User: The target is a DUF3168 domain-containing protein from Rhodobacterales.

Target sequence: MEEQLRALLLNDGGISSHVANRVNFGTHPQGQPFPAVVLTTISDSEGYTLQGPNGVSEARVQVDCYADSYGAAKLLSRAVRSLLSGYQNGAFQGVFLAGSRDSREGGSNDAERPYRTSMDFMVQFTNT

Starting minibinder: MSLKEIVKNLEKDPEVIEIRVSKSGKIAVAKLKDGYEVYDEDLGGQRFYKNITEEEIEKILAQ

Structure prediction before any mutation:
Amino acid sequence: MEEQLRALLLNDGGISSHVANRVNFGTHPQGQPFPAVVLTTISDSEGYTLQGPNGVSEARVQVDCYADSYGAAKLLSRAVRSLLSGYQNGAFQGVFLAGSRDSREGGSNDAERPYRTSMDFMVQFTNT
Amino acid sequence: MSLKEIVKNLEKDPEVIEIRVSKSGKIAVAKLKDGYEVYDEDLGGQRFYKNITEEEIEKILAQ
Repeated sequence: MEEQLRALLLNDGGISSHVANRVNFGTHPQGQPFPAVVLTTISDSEGYTLQGPNGVSEARVQVDCYADSYGAAKLLSRAVRSLLSGYQNGAFQGVFLAGSRDSREGGSNDAERPYRTSMDFMVQFTNT
Repeated sequence: MSLKEIVKNLEKDPEVIEIRVSKSGKIAVAKLKDGYEVYDEDLGGQRFYKNITEEEIEKILAQ
């Protein structure tokens, strides 16, 4: 699921125009610039039928859109939302926006204090 | 970030068609071409509504 989700974001021109290849799970690599996207899988569960596992998982994925300004983080978040909200194709059974929030990191200087718009998506994925 | 600062940023936002603020001044609604973003000062975040009526938006703004 994670590699296919990351690839989906990287292949989107609206997102790559902001972040190039700066889409990573877990953390933003030290020394890389903003804007950037960081993905975190918060939970993951396997779907079941009366005949056992159905090969469909459901995950909650947090998508953090970082930028050097509030406006830039917002524009990146809308590009991500436009791609992911309601997405259905191939192994992705469905992707749904669950919520969004804005913040700024509490570092000691501007380079450590990017703006962040965070979105939680529910992802239904077929493990073929 | 305060609602006033959010509105100032929305005024500069190239994707925002219209901004409305609730009677209480605690809620702002930004109209986009594909839906509405609703900002609530007390919750500290935003919601996006793709298929919401103007009647429902007016109820939000009456708060």

Reply: All structures and outcomes here come from computation, with nothing measured in an experiment.

User: What do L32F and E37D, on the binder's second and third strands, do?

Reply: Predicted binding is much weaker, and the design has no reliable pose. In the starting binder, L32 rests against the target's R78, while E37 forms salt bridges with its R78 and R81. Aspartate keeps the charge but may fall short of these arginines, and phenylalanine may crowd R78. The starting binder remains the template, the best design so far.

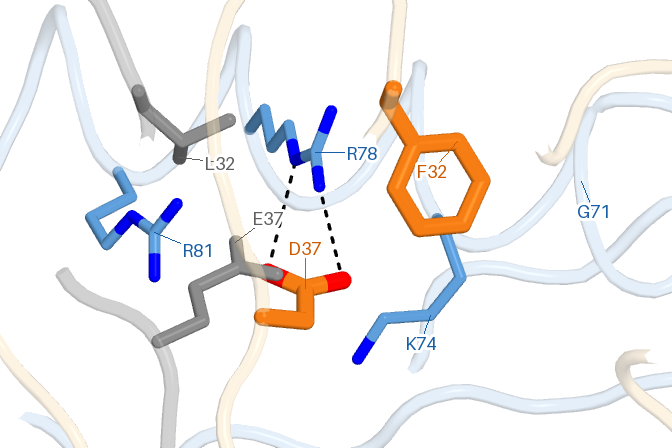
Binder changes E37D and L32F near target K74, R78 and R81, with old side chains gray, new ones orange and target residues blue. These views use one predicted model apiece and draw its polar contacts as dashes; the text goes by what most predictions agree on, which may be fewer bonds.

User: How about L10Y in the first helix, E15N in a loop and Y39F on the third strand?

Reply: The modelled interaction gets weaker, with the binder's placement uncertain. In the template, L10 grazes the target's R78, E15 pairs with that arginine's charge, and Y39 lies against the target's K74. The design adds bulk at 10, shortens and neutralizes 15 and removes a hydroxyl at 39, any of which could contribute.

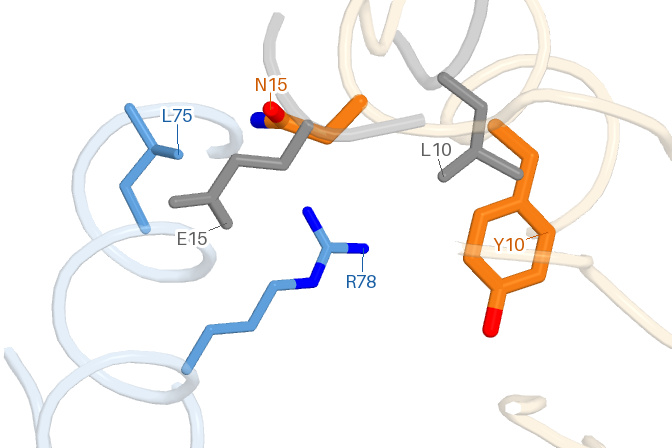
Binder changes E15N and L10Y, with target L75 and R78.

User: What if L32F comes with F48M, on the fourth strand?

Reply: This gives far weaker predicted binding and no dependable pose. The template's F48 lies against the target's R81, and flexible methionine may replace that flat ring poorly. L32F appears again, though, so crowding at the target's R78 is just as plausible.

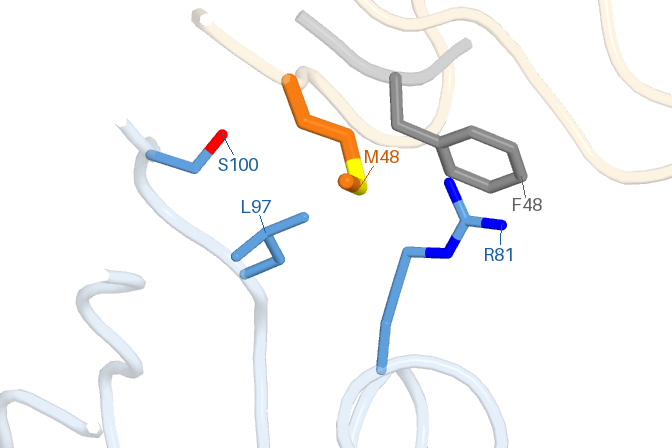
Binder change F48M, with target R81, L97 and S100.

User: And P14E, E15D and E37D together?

Reply: The modelled interaction weakens sharply, and the binder's position is unresolved. In the template, P14 and E15 sit on the target's L75, and E15 and E37 reach its R78. Extra negative charge might seem to suit an arginine-rich surface, but shorter acids may not reach, and losing proline may loosen the loop.

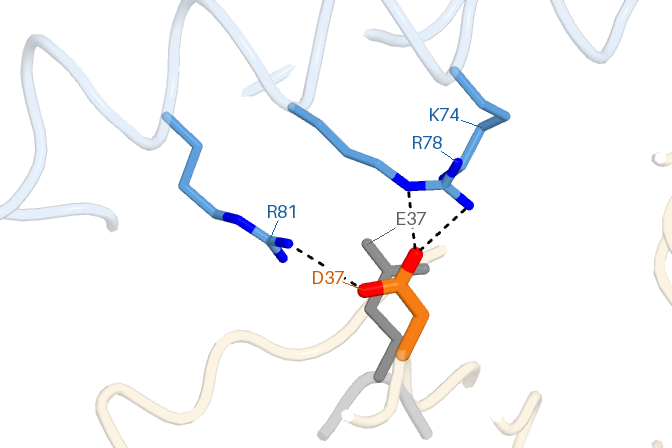
Binder change E37D, with target K74, R78 and R81.

User: What happens with E15Q, Q46N and F48W?

Reply: Predicted binding is stronger, and this design becomes the template. Q15 stays on the target's L75 and trades the salt bridge to R78 for a hydrogen bond. On the fourth strand, N46 keeps the backbone hydrogen bond to the target's S100, though its other contacts there go. W48 covers the target's L97 as well as R81, and the binder's G44 gains a backbone hydrogen bond with the target's D102. The broader ring and added strand pairing probably help, but no change is tested alone.

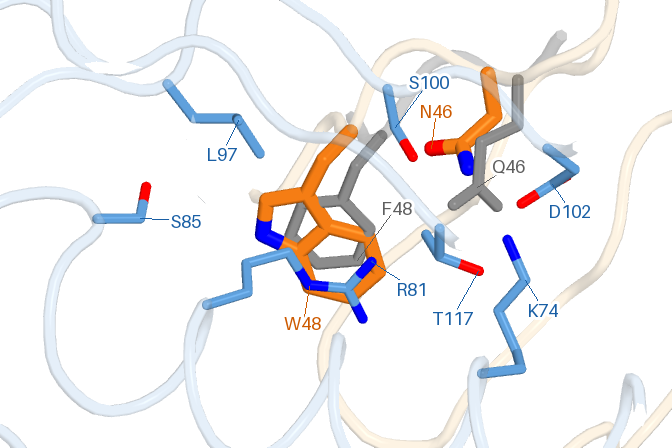
Binder changes Q46N and F48W, with target residues including R81, L97, S100 and D102.

User: From there, what about Q15E, Y39L and the loop change L43A?

Reply: The modelled interaction is weaker than the template's. E15 regains its salt bridge with the target's R78, but the binder's E37 leaves R78 and R81 for the target's K74. L39 cannot make tyrosine's hydrogen bond to K74, and A43 loses leucine's light touch on the target's S100 and R101. E37's shift may cost more than the restored salt bridge returns.

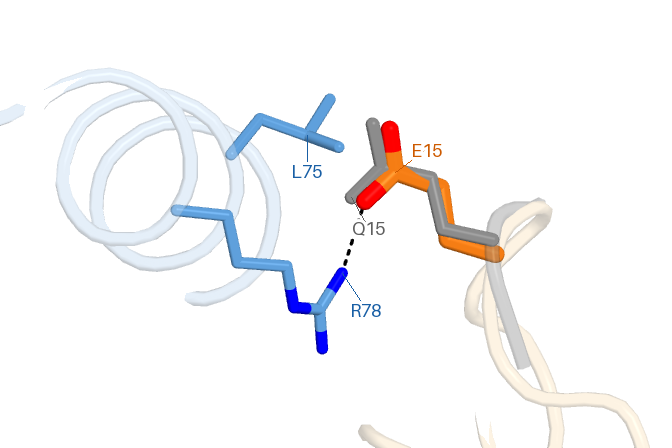
Binder change Q15E, with target L75 and R78.

User: How does a design with N9D, L32V and L43V fare?

Reply: Predicted binding drops a long way, leaving no trustworthy pose. The template's N9, in the first helix, leans on the target's Y70, and L32 on its R78. Aspartate adds charge beside the ring, while valine may be too short for the arginine. With phenylalanine also faring poorly, position 32 may need leucine's particular shape.

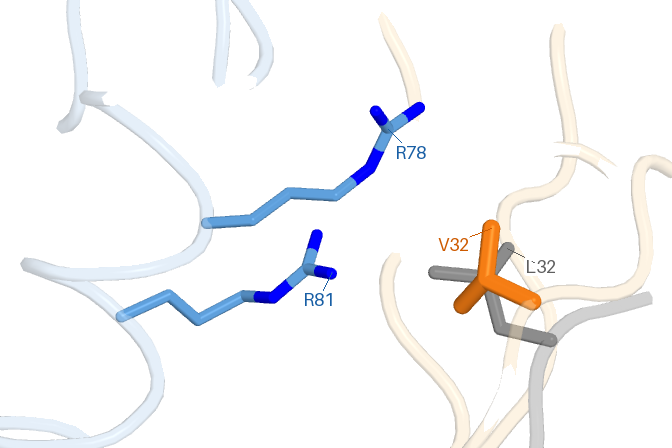
Binder change L32V, with target R78 and R81.

User: What do I6W, L32W, E37Y and G45Q do?

Reply: They make the modelled interaction much weaker, and no pose is convincing. The template's I6 and G45 only brush the target, whereas L32 and E37 engage its R78 directly. Large rings there remove the acid and may crowd the arginine.

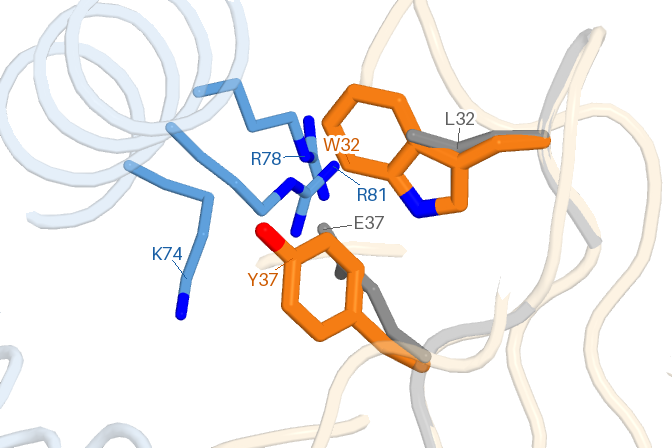
Binder changes E37Y and L32W laid onto the template's pose, with target K74, R78 and R81.

User: And N9D, L10M, Q15M and E37R?

Reply: Binding is predicted to be far weaker, with the pose in doubt. E37R puts a positive charge where the template pairs with the target's R78 and R81, so repulsion is likely. Methionine at 15 also gives up glutamine's hydrogen bond to R78.

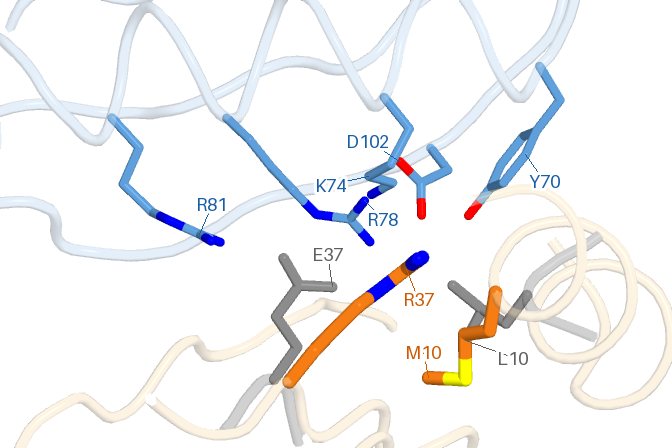
Binder changes E37R and L10M laid onto the template's pose, with target residues including Y70, R78 and R81.

User: What about M1T, at the binder's N-terminus, with Y39E?

Reply: The modelled interaction gets much weaker, and the complex cannot be placed reliably. The template's M1 lies across the target's Y70, D102 and S103, a span threonine may not cover. Glutamate at 39 could in principle pair with the target's K74, but it removes a ring and puts an acid near the target's D102.

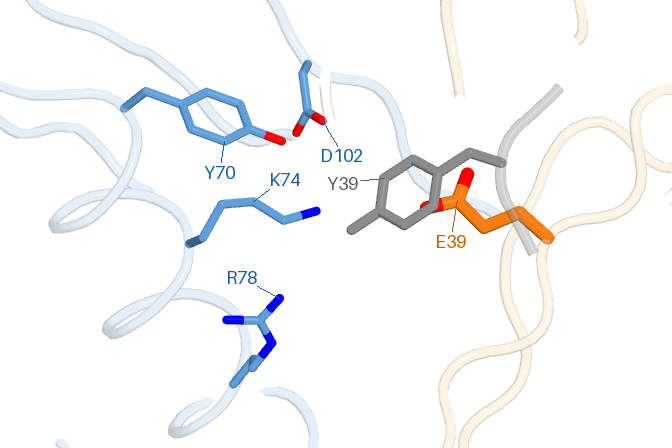
Binder change Y39E, with target Y70, K74, R78 and D102.

User: How do I6W and G45D work out?

Reply: Predicted binding is weaker. Despite its size, W6 only skims the target's Y70, K74 and D102. D45 gains a hydrogen bond to the backbone of the target's S100, and N46 gains one to its D102, but the binder's G44 loses its backbone bond to D102. Replacing glycine may disturb the strand pairing.

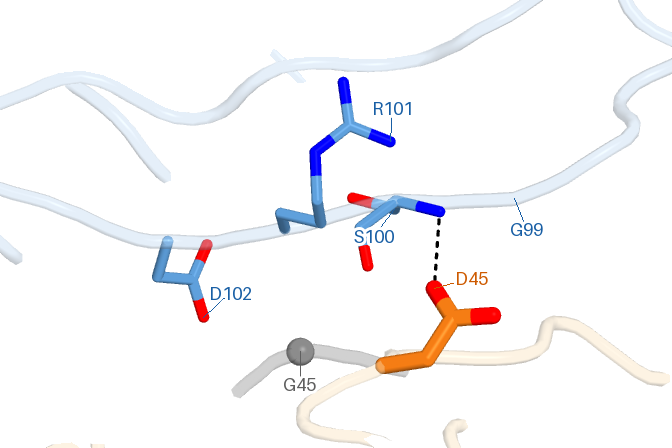
Binder change G45D, with target G99, S100, R101 and D102.

User: What happens with R47M on the fourth strand and K50P in the following loop?

Reply: The modelled interaction gets stronger, so both changes enter the template. R47 only grazed the target's A98, whereas M47 settles against it, a nonpolar match for alanine. The binder's N46 adds packing and hydrogen bonding at the target's S100, although G44's backbone bond to D102 is lost. Position 50 has no lasting contact before or after. Proline may stiffen the loop, and shedding positive charge may suit this basic site.

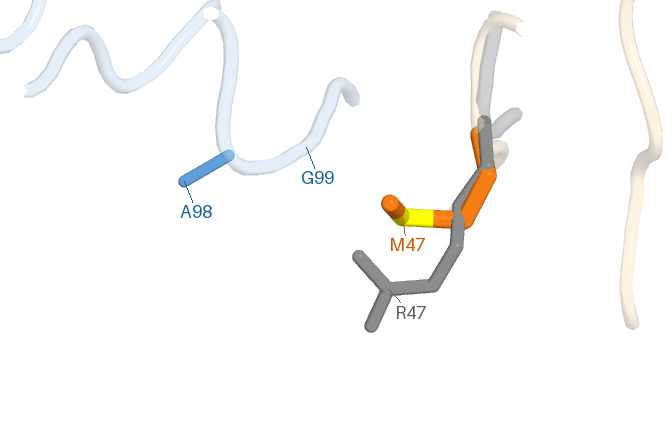
Binder change R47M, with target A98 and G99.

User: And M1P, I6T, N9E and, on the first strand, I17L?

Reply: Predicted binding strengthens, and this design is the new template. P1 keeps only the target's D102 among methionine's partners. T6 brushes the target's Y70, E9 rests on it as asparagine did, and position 17 stays out of contact. Elsewhere, the binder's P14 gains packing on the target's L75 and G44 regains its backbone bond to D102, while Y39 eases off K74 and N46 loses its added S100 contacts. The changed residues' own contacts don't explain the gain, which may come from how the binder sits.

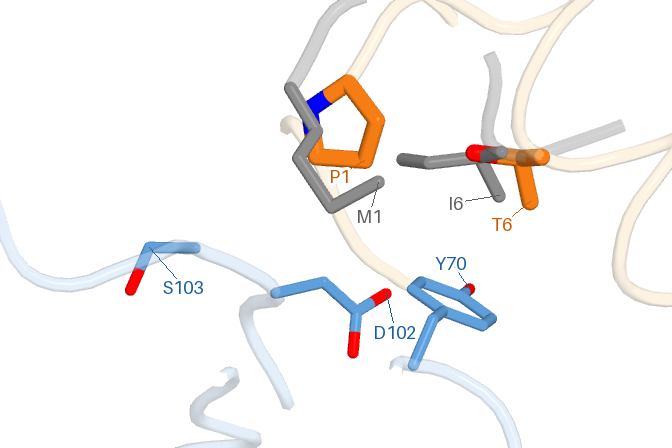
Binder changes M1P and I6T, with target Y70, D102 and S103.

User: What do the loop changes D13Q and V16G do alongside E37N?

Reply: The modelled interaction is far weaker, with no credible pose. The template's D13 and E37 both form salt bridges with the target's R78, and neutral amides cannot supply that charge. Glycine at 16 may also slacken the loop beside it.

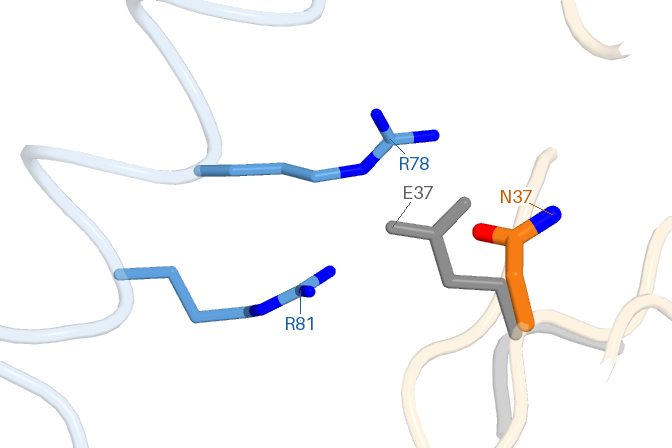
Binder change E37N laid onto the template's pose, with target R78 and R81.

User: How about P1E, E9A, Q15R and N46R?

Reply: Predicted binding falls steeply, and the binder's placement is unclear. Arginine at 15 replaces a hydrogen-bond partner of the target's R78 with a like charge, and arginine at 46 adds another near the target's basic helix. P1E may repel the target's D102, and E9A leaves less to rest on its Y70.

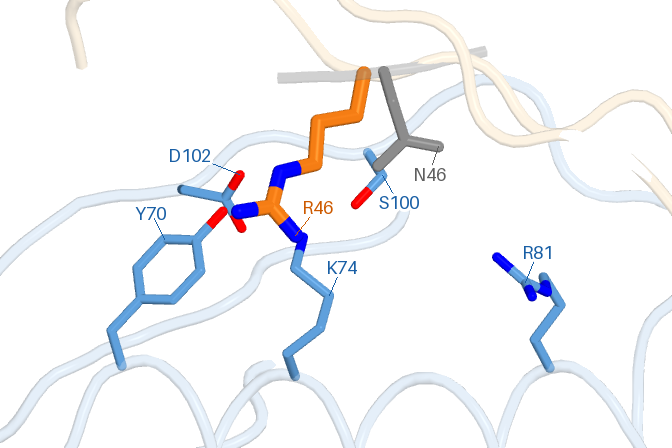
Binder change N46R laid onto the template's pose, with target residues including K74, R81, S100 and D102.

User: And E37Q, G44H, G45L and M47F?

Reply: Here the modelled interaction gets much weaker, and the pose is unreliable. Glutamine has E37's length but lacks its charge for the target's R78 and R81. The other changes add bulk where the template's fourth strand runs along the target's A98 to D102, which may hinder backbone pairing.

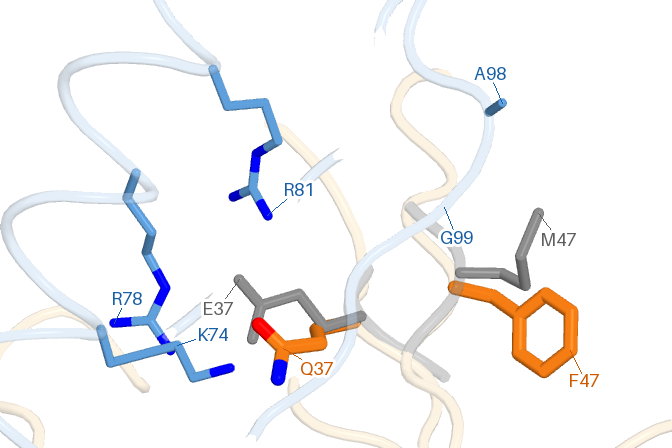
Binder changes E37Q and M47F laid onto the template's pose, with target R78, R81, A98 and G99.

User: What comes of D13Q, P14A, Q15H and Y39W?

Reply: Much weaker predicted binding, without a settled pose. The template's loop from 13 to 15 holds the target's L75 and R78, and this design removes its acid and its proline. Y39 lightly touches the target's Y70, K74, R78 and D102, and tryptophan may not fit among them.

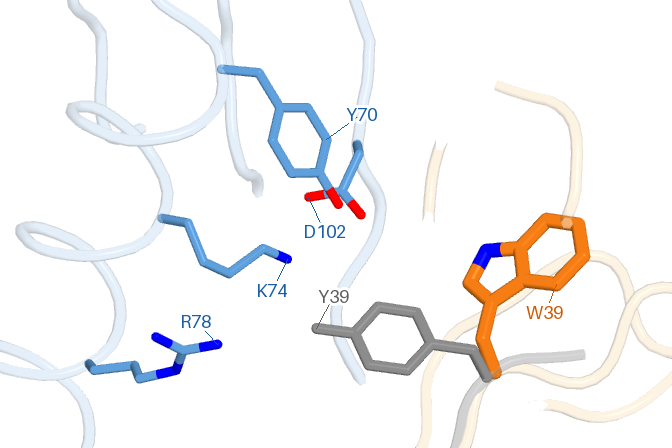
Binder change Y39W laid onto the template's pose, with target Y70, K74, R78 and D102.

User: What about P1A, E9A and E37R?

Reply: The modelled interaction weakens greatly, and the pose is uncertain. The alanines trim side chains that rest on the target's D102 and Y70. The likelier cause is the charge reversal facing its R78 and R81, though that is not isolated.

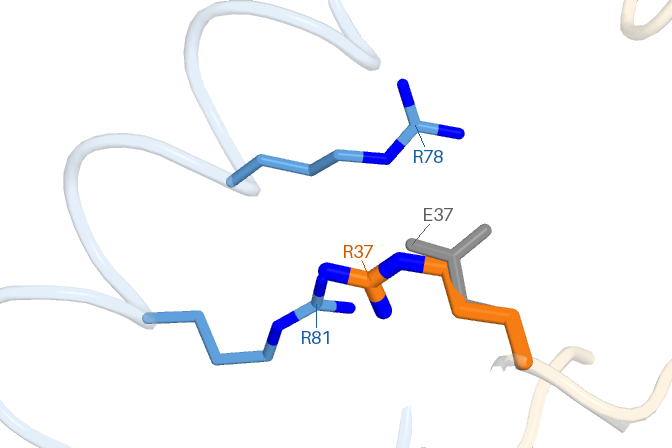
Binder change E37R laid onto the template's pose, with target R78 and R81.

User: Which design is best overall, and what does this target want?

Reply: The best carries M1P, I6T, N9E, E15Q, I17L, Q46N, R47M, F48W and K50P. Its predicted binding is far stronger than the starting binder's, and its interface is modelled with confidence.

Final sequence: PSLKETVKELEKDPQVLEIRVSKSGKIAVAKLKDGYEVYDEDLGGNMWYPNITEEEIEKILAQ

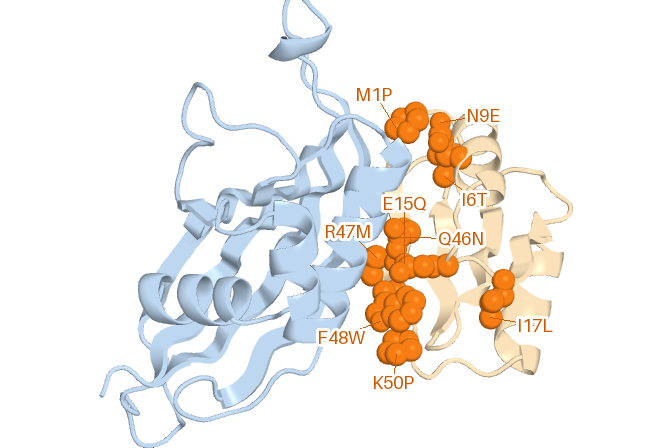
The whole final complex, with the target pale blue, the binder pale orange and side chains that differ from the start as orange spheres.

The predictions favor a binder that surrounds the target's R78 and R81, with acids at 13 and 37, leucine at 32 and a broad ring at 48 that also reaches the target's L97. Binder P14 and Q15 cover the target's L75, with Q15 hydrogen bonding to R78, while E9 rests on its Y70 and P1 on its D102. Along the target's strand, they favor backbone pairing from G44 and N46 to D102 and S100, with glycine at 45 and methionine at 47 near A98.

They disfavor shortening, neutralizing or reversing E37, resizing L32, replacing Y39, adding bulk at the strand's glycines and bringing positive charge toward the arginines. Since every design combines changes, these preferences are inferred from patterns, and those at E37 and L32 are among the best supported.